The target is a bacterial WW domain-containing protein.

Target sequence: MAHYAHVNSENIVTFVTALSNDIAVVDGVDDEPKSIAFLESLNIVEGGTWVRSSYNNNIRGRHAQEGDVYDSSLDIFKMPDDIKPFPSWVMNETTGYWEAPVAETPGYTWNEDAGEWQQPPQPEDFPSFTWQTHWQDGVKRPNGCWSPPVAYPGTWEYEDGDNDGKTRIYTGTTYAWDEASTSWVEEE

Starting minibinder sequence: MTKKIKIKLKVIDEDGNEKIYELLAYAIDKDGDEYVAFWYDKILYIGLLKGGNKAKFDDNISVERLEN

Predicted structure:
């Protein structure tokens, strides 16, 4: 599929279309002029322009979404100002994303008043949880996560090709944490 | 008011989730190729059925034409 954003006269993405390769690809290569001409021939929208976008963020920064700003001088799609997460965050003019002024610590939560990434608050529903390096949803969290204080009683193995022990595949009987009893309960 | 049977599409995403949509637009060119357009997850998909009831638009989206 080749993705095309419709950009209005205010440089706002109004919607995104996906063209099948049968329309968009000539001799194994995306043909942007042909695809734009095809889209214009459909007359599905009045005015504006068509700008190619990448679903996988391979061109023009982030993939275009409705409401994004197309910056023609940078040739990227940018998150609009009204979804800026925090006043201190800055636009990354390569990716089109709002970024914190401090590099992210994975698994942490941004605190705007402190200007830093902080350990997320303990979930209110799980007062027994402790912050520790653990697996969550089968993936190791090296900076920590809130986890049950009792080891998972089920069986598991590391994913094939996982030399770092980062990913577990749980096998056999599965268990769920029950906060009231502070124990793992068999699921089934 | 004229009752018409609208063409429906079964869209299958990369995770195997199935949803049924009414066809937004339909055209046949001079060579008999059927053009279809539909909204899926806020994206307007446009492609060819190539004279069949099923098409694969890319690796991520498959479409099956259902009886009207």
């Amino acid at each position: 599929m080749a993705h095309y954003a419709h950009v209005n006269s205010e440089n706002i993405v109004t919607f995104v279309t996906a063209l099948s390769n049968d329309i968009a690809v000539v001799d194994g290569v995306d043909d942007e002029p042909k695809s734009i001409a095809f889209l214009e021939s459909l007359n599905i929208v009045e005015g504006g322009t068509w700008v190619r976008s990448s679903y996988n963020n391979n061109i023009r920064g982030r993939h275009a979404q409705e409401g994004d700003v197309y910056d023609s001088s940078l040739d990227i799609f940018k998150m609009p100002d009204d979804i800026k997460p925090f006043p201190s965050w800055v636009m990354n003019e390569t990716t089109g994303y709002w970024e914190a002024p401090v590099a992210e610590t994975p698994g942490y939560t941004w605190n705007e008043d402190a200007g830093e990434w902080q350990q997320p608050p303990q979930p209110e529903d799980f007062p027994s949880f402790t912050w520790q390096t653990h697996w969550q949803d089968g993936v190791k969290r090296p900076n920590g996560c809130w986890s049950p204080p009792v080891a998972y009683p089920g069986t598991w193995e590391y994913e094939d090709g996982d030399n770092d022990g980062k990913t577990r595949i749980y096998t056999g009987t599965t268990y769920a944490w029950d906060e009231a009893s502070t124990s793992w309960v068999e699921e089934e | 008011m004229t009752k018409k049977i609208k063409i429906k599409l079964k869209v299958i995403d990369e995770d195997g989730n199935e949803k049924i949509y009414e066809l937004l637009a339909y055209a046949i060119d001079k060579d008999g190729d059927e053009y279809v357009a539909f909204w899926y997850d806020k994206i307007l998909y446009i492609g060819l059925l190539k004279g069949g009831n099923k098409a694969k638009f890319d690796d991520n989206i498959s479409v099956e034409r259902l009886e009207n």

None of these binders has been made or tested, so every structure and every effect on binding is computed rather than measured.

## Round 1: Leu24 and Leu48

Our first baseline is the starting design, and we make two substitutions in it: Leu24 to Phe and Leu48 to Gln. Leu24, on strand 2, has no lasting contact with the target, while Leu48, on strand 4, rests against the target's Asp22.

Predicted binding improves, and the pair becomes our baseline. Phe24 stays off the interface, Gln48 still meets Asp22, and the binder's Phe57 now also touches target Ser20. A polar amide may suit an acidic neighbour better than leucine does, but we cannot separate the two substitutions.

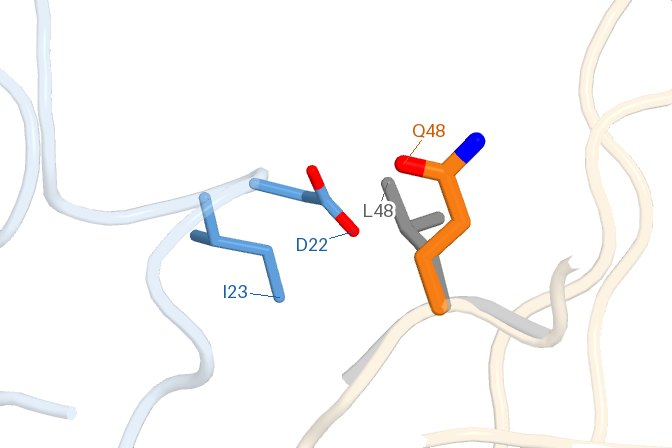
Leu48 to Gln beside target Asp22 and Ile23, with the old side chain in gray, the new one in orange and target residues in blue. Each close-up shows one of several predicted models, with close polar atoms joined by dashes; only those that persist from model to model count as bonds in the text.

## Round 2: Ala27

Next comes Ala27 to Tyr, on the binder's strand 2, where the alanine makes no regular contact with the target.

The computed affinity exceeds that of the baseline, so we keep the tyrosine. It reaches Leu42 on a target helix, probably covering hydrophobic surface that a methyl group is too short to reach.

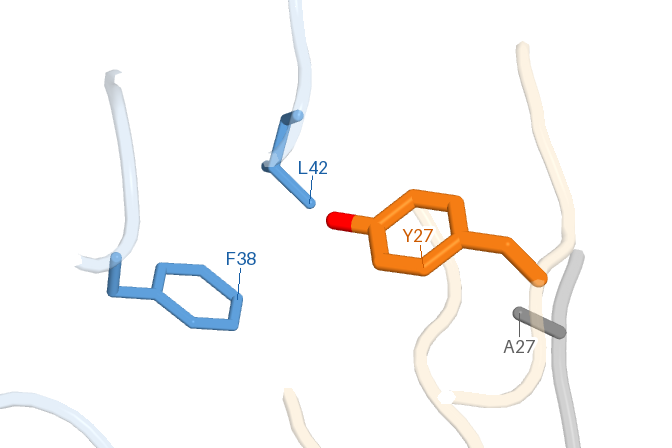
Ala27 to Tyr, with target Phe38 and Leu42.

## Round 3: Glu67

Now take Glu67 to Thr, in a loop near the binder's C-terminus that does not engage the target.

The prediction points to a neutral change, and the baseline stays. Threonine finds no partner either, which is presumably why the swap matters so little.

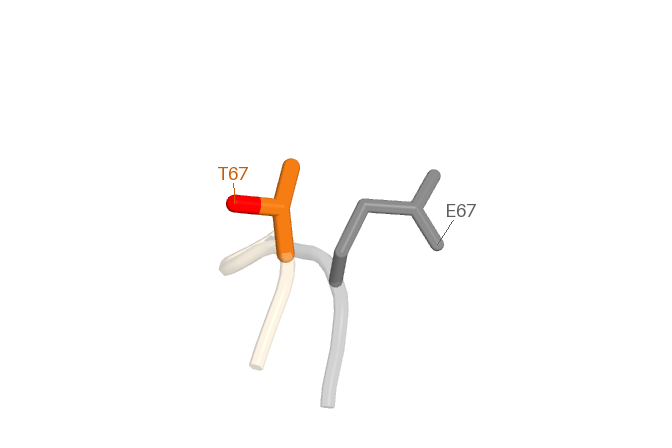
Glu67 to Thr, with no target residue near enough to show.

## Round 4: Ile46

Here we change Ile46 to Ser, on the binder's strand 4. The isoleucine's backbone hydrogen-bonds to those of target Ala18 and Ser20, and its side chain lies against target Leu19, Phe38 and Leu42.

When we look at predicted binding, the result is a large loss, and we keep isoleucine. The variant cannot be placed on the target with confidence. Serine offers the same backbone groups, so the likely problem is a small polar side chain where the target presents a hydrophobic patch.

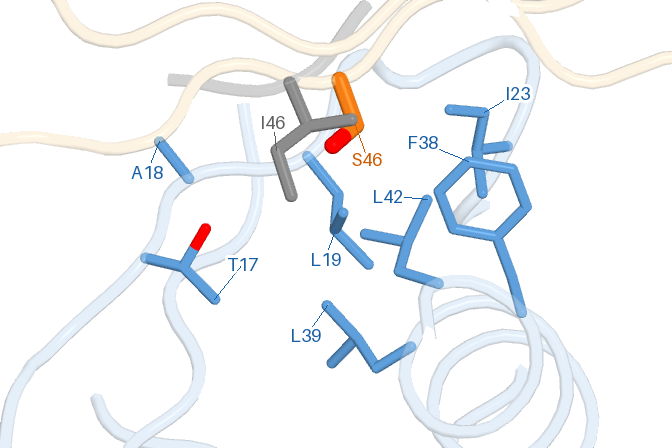
Ile46 to Ser, with target residues including Leu19, Phe38 and Leu42.

## Round 5: Gly47 and Lys50

This round pairs Gly47 to Ser with Lys50 to Gln. The glycine, on strand 4, grazes target Ser20 and Ile23, and the lysine, in a loop, leans on target Asp22.

With these substitutions, the binder is expected to grip the target less well, so neither stays. Ser47 makes the same glancing contacts, and Gln50 hydrogen-bonds to Asp22. Binder Asp58 gains hydrogen bonds to target Met1 and Asn21, but binder Ile46 loses target Leu42. Perhaps the new polar contacts fail to repay that lost packing, though either substitution could be responsible.

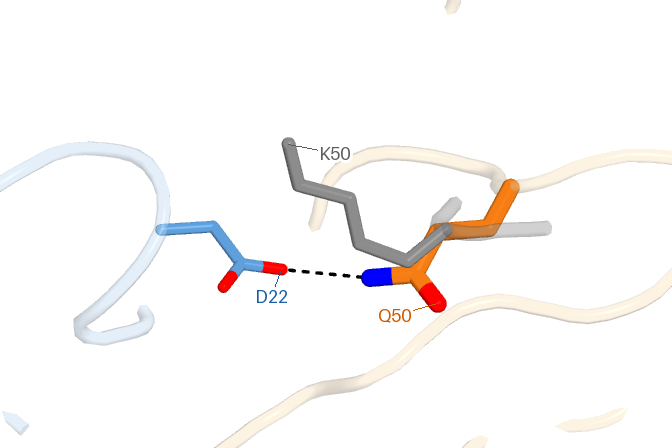
Lys50 to Gln, beside target Asp22.

## Round 6: Leu44 and Phe57

We turn to Leu44 to Asn and Phe57 to Lys. Leu44, on strand 4, touches target Phe15, Thr17 and Ile44, and pairs its backbone with target Val16 and Ala18. Phe57, on strand 5, lies against target Met1 and Ser20.

Introducing the pair is predicted to lower binding sharply, and we drop it. No reliable bound arrangement emerges. Both substitutions put polar groups where hydrophobic ones were packing, so either could plausibly undermine the interface.

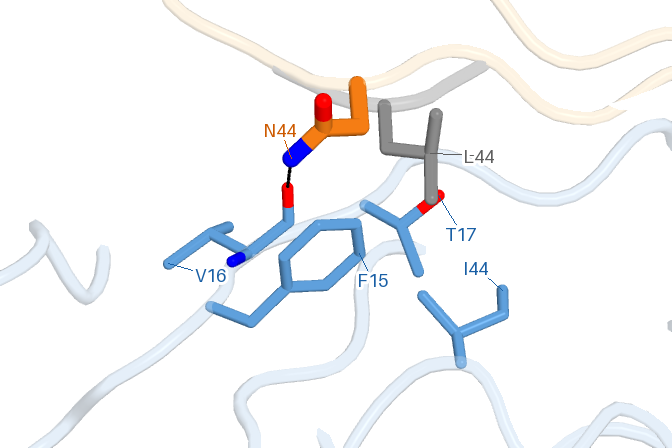
Leu44 to Asn, with target Phe15, Val16, Thr17 and Ile44.

## Round 7: Tyr35 and Lys42

Consider Tyr35 to Arg together with Lys42 to Glu. From strand 3, the tyrosine contacts the target's helical residues Ile23 and Phe38, while the loop lysine only brushes target Val16.

Modelled binding deteriorates severely, and the baseline stands. We have no trustworthy complex to inspect. A charged arginine may sit poorly against those hydrophobic residues, but the charge reversal in the loop could also contribute.

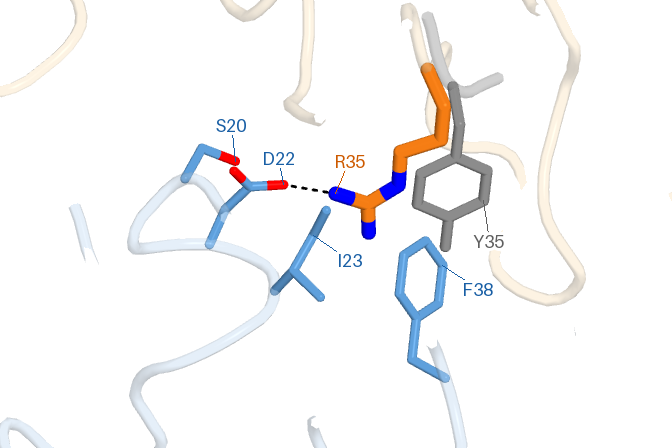
Tyr35 to Arg, with target Ser20, Asp22, Ile23 and Phe38.

## Round 8: Tyr27 and Phe57

Now we exchange aromatics, Tyr27 to Phe and Phe57 to Trp. In the baseline, Tyr27 meets target Leu42, and Phe57 meets target Met1 and Ser20.

The predicted affinity roughly equals that of the baseline, which we retain. Phe27 keeps Leu42, while Trp57 adds target Ala18 and Leu19, with a hydrogen bond to the Ala18 backbone. Binder Gln48 gains a hydrogen bond to Ser20, and binder Leu44 loses target Ile44. The larger ring seems to fit, but notice that extra contacts need not bring a gain.

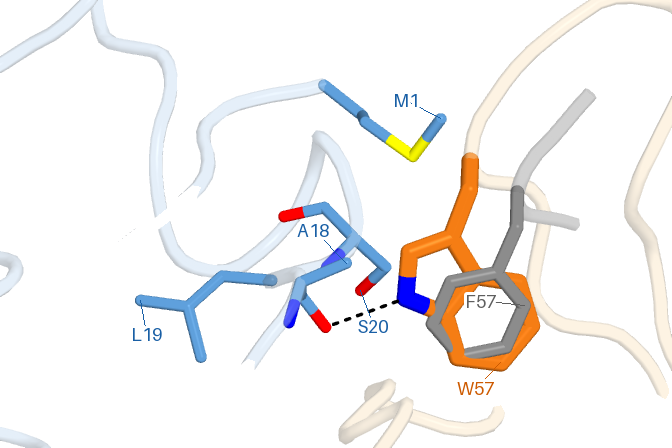
Phe57 to Trp, with target Met1, Ala18, Leu19 and Ser20.

## Round 9: Lys50 and Phe57

Next we try Lys50 to Arg and Phe57 to His. The lysine rests on target Asp22, and the phenylalanine on target Met1 and Ser20.

For computed binding, the result is a heavy loss, so both are discarded. Arg50 forms a salt bridge with Asp22 and binder Asp58 picks up Met1, but His57 holds only Met1. I suspect the smaller, more polar ring, although this round does not isolate it.

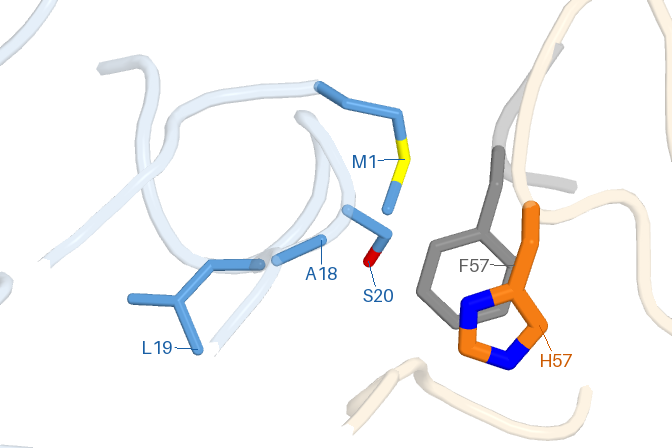
Phe57 to His, with target Met1, Ala18, Leu19 and Ser20.

## Round 10: Asp15 and Gly52

Our substitutions here are Asp15 to Tyr and Gly52 to Asp. Both sit in binder loops, and neither old residue is in steady touch with the target.

With this pair, the binder is predicted to grip the target far better, and we have a new baseline. The new residues make no lasting target contact either, yet the interface shifts. Binder Ile28 replaces Tyr27 against target Leu42, and binder Gln48 settles on target Asp22 and makes a backbone hydrogen bond to target Ser20. Binder Leu44 lets go of target Ile44. The loops may influence how the binder folds or sits, but the contacts do not explain so large a gain or tell us which substitution supplies it.

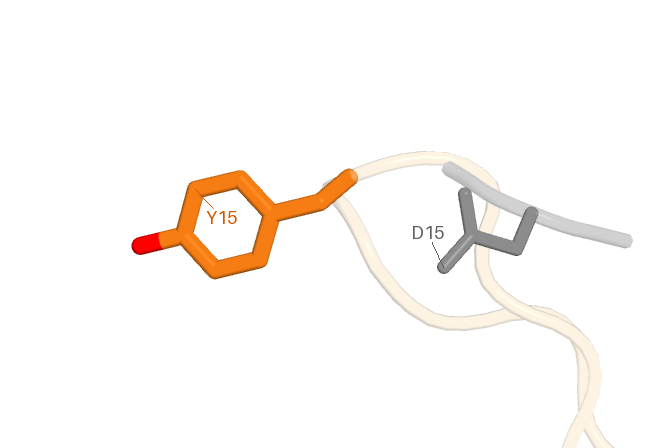
Asp15 to Tyr, with the old binder laid onto the new pose and no target residue near enough to show.

## Round 11: Lys42 and Phe57

We now combine Lys42 to Glu with Phe57 to Leu. The lysine skims target Val16. In this baseline, Phe57 covers target Met1, Leu19 and Ser20, and shares a backbone hydrogen bond with Met1.

Introducing these is expected to lower binding greatly, so we leave them behind. Glu42 has no stable partner, and Leu57 keeps only its packing against Met1. The contact shifts of the previous round also reverse. Losing the broad ring is a plausible cause, though the glutamate clouds the comparison.

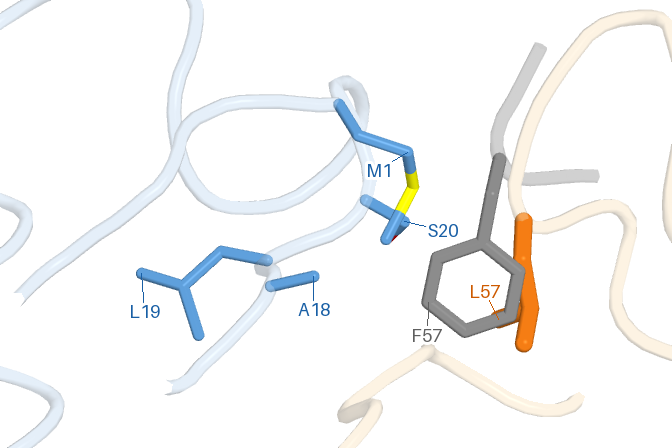
Phe57 to Leu, with target Met1, Ala18, Leu19 and Ser20.

## Round 12: Lys50

This time we make only Lys50 to Ser. The binder's lysine lies against target Asp22 and forms a salt bridge with it.

Predicted binding deteriorates, and lysine stays. Ser50 no longer engages the target, and among other shifts, binder Phe57 loses target Leu19 and its backbone bond to target Met1. Serine has neither lysine's reach nor its charge, and either may matter here.

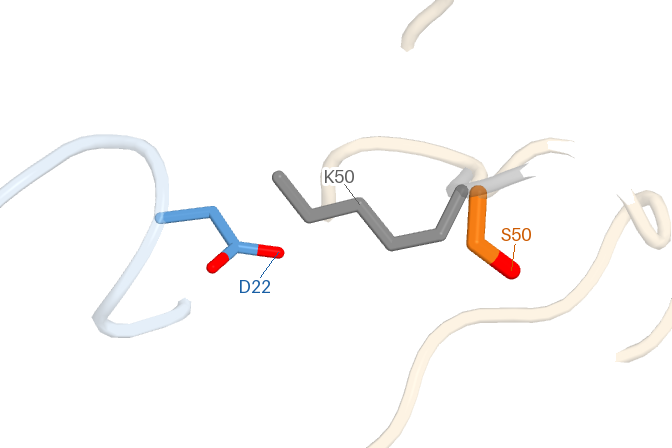
Lys50 to Ser, beside target Asp22.

## Round 13: Ile28 and Tyr45

Take Ile28 to Val with Tyr45 to Phe. The isoleucine, on strand 2, contacts target Leu42, and the tyrosine, on strand 4, contacts target Met1 and Ala18.

The modelled affinity about matches that of the baseline, so we adopt neither. Phe45 keeps both partners, suggesting that the hydroxyl is dispensable, while Val28 only just reaches Leu42. Binder Leu44 regains target Ile44. The salt bridge from binder Lys50 disappears, a hint that charge pairing is not all that lysine provides.

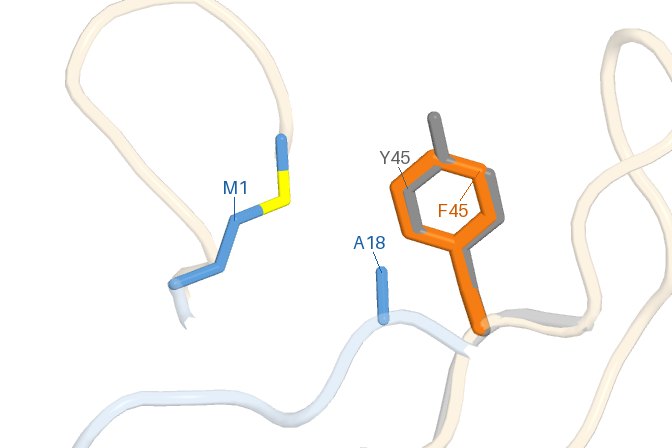
Tyr45 to Phe, with target Met1 and Ala18.

## Round 14: Lys30 and Tyr35

Next are Lys30 to Val and Tyr35 to His. The lysine, on strand 2, lightly touches target Ser41 and Leu42, and the tyrosine sits against target Ile23 and Phe38.

By prediction, this is probably a neutral change, and the baseline holds. Val30 merely grazes target Phe38, Ser41 and Leu42, while His35 preserves both of the tyrosine's contacts. A smaller flat ring seems sufficient here, at least alongside the valine.

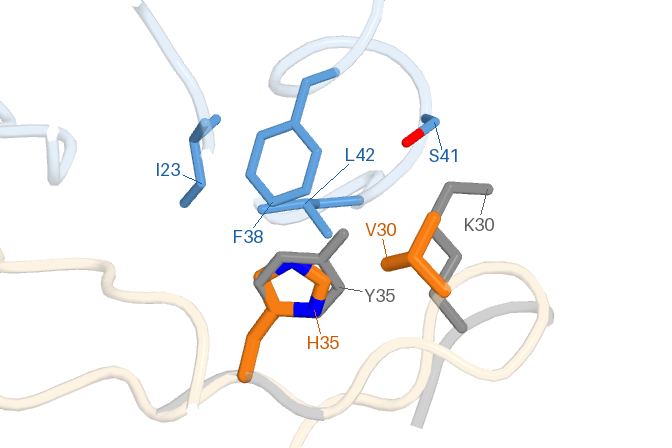
Tyr35 to His and Lys30 to Val, with target Ile23, Phe38, Ser41 and Leu42.

## Round 15: Asp29 and Lys42

Here we have Asp29 to Glu and Lys42 to Asn. The aspartate, on strand 2, has no regular target partner, and the lysine brushes target Val16.

Looking at computed binding, we find approximate parity and keep the baseline. Glu29 remains unengaged, and Asn42 touches Val16 just as faintly. Both positions appear peripheral enough to accept these swaps.

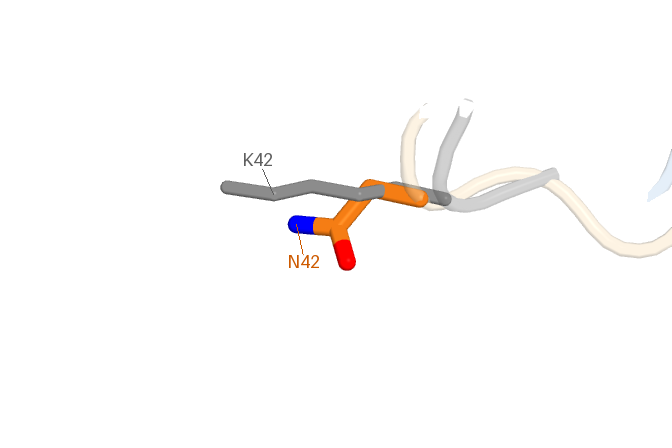
Lys42 to Asn, with no target residue close enough to draw.

## Round 16: Tyr35 and Ile46

Now consider Tyr35 to Met with Ile46 to Arg. Tyr35 contacts target Ile23 and Phe38. Ile46 contacts target Leu19, Phe38 and Leu42, while its backbone pairs with target Ala18 and Ser20.

With both in place, the binder is predicted to grip the target far worse, and we reject them. Its position on the target becomes uncertain. Arginine probably suits that hydrophobic patch poorly, as serine seems to, but we cannot judge the methionine separately.

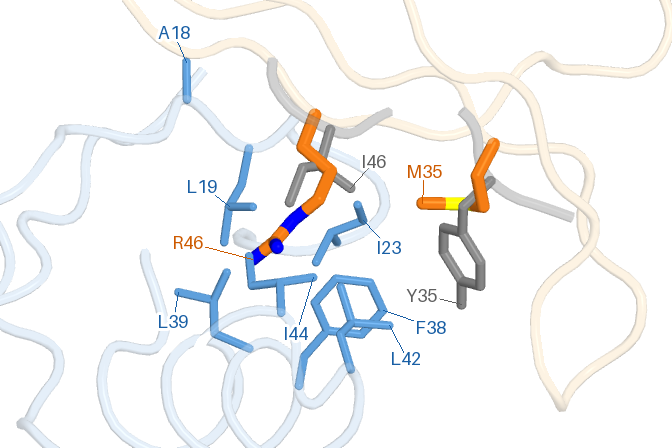
Ile46 to Arg and Tyr35 to Met, laid onto the earlier design's pose, with target residues including Leu19, Ile23, Phe38 and Leu42.

## Round 17: Phe57

We take Phe57 to Leu on its own. Recall that this phenylalanine spans target Met1, Leu19 and Ser20, with a backbone hydrogen bond to Met1.

Introducing leucine lowers predicted binding steeply, so phenylalanine stays. Leu57 retains only packing against Met1, binder Gln48 loses target Ser20 and Asp22, and binder Tyr27 replaces Ile28 at target Leu42. This substitution is therefore enough for a loss like that in round 11, probably because a branched side chain cannot cover what a broad ring does.

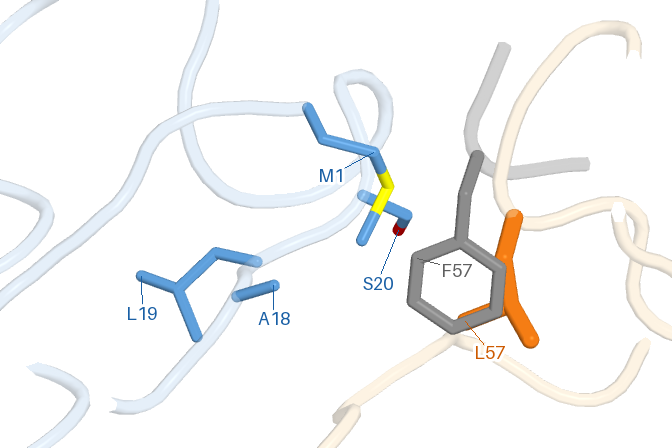
Phe57 to Leu, beside target Met1, Ala18, Leu19 and Ser20.

## What the target wants

The best design is the baseline from round 10, predicted to bind far better than the start. It carries Leu24 to Phe, Leu48 to Gln, Ala27 to Tyr, Asp15 to Tyr and Gly52 to Asp.

Its sequence: MTKKIKIKLKVIDEYGNEKIYELFAYYIDKDGDEYVAFWYDKILYIGQLKGDNKAKFDDNISVERLEN

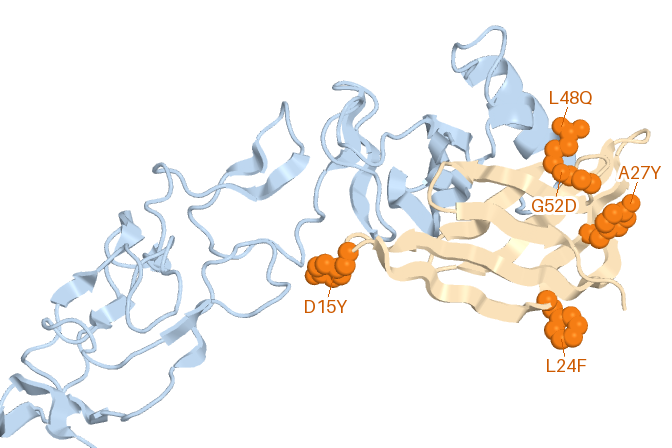
The whole final complex, with the target in pale blue, the binder in pale orange and side chains that differ from the start as orange spheres.

The predictions favor a binder strand that pairs with the target's backbone at Val16, Ala18 and Ser20. Binder Leu44 and Ile46 make those bonds and lay hydrophobic side chains on the target, the first on Phe15 and Thr17, the second on Leu19, Phe38 and Leu42. Binder Trp39 and Ile43 add packing, though we never vary them.

They also favor a large aromatic, Phe or Trp, at binder position 57, over target Met1, Leu19 and Ser20. Rings serve at binder position 35, where Tyr or His meets target Ile23 and Phe38, and at 45, where Tyr or Phe meets target Met1 and Ala18. Toward target Asp22, the favored design offers Gln48 and the long, positive Lys50, and it reaches target Leu42 from strand 2. Loops away from the interface deserve attention too, since the large predicted gain comes from Tyr15 and Asp52 together.

What the predictions most clearly disfavor in the binder is serine at 46, leucine at 57 and, less severely, serine at 50. With less certainty, because each comes with a second substitution, they also argue against Asn at 44, Arg at 35 or 46, and Lys or His at 57.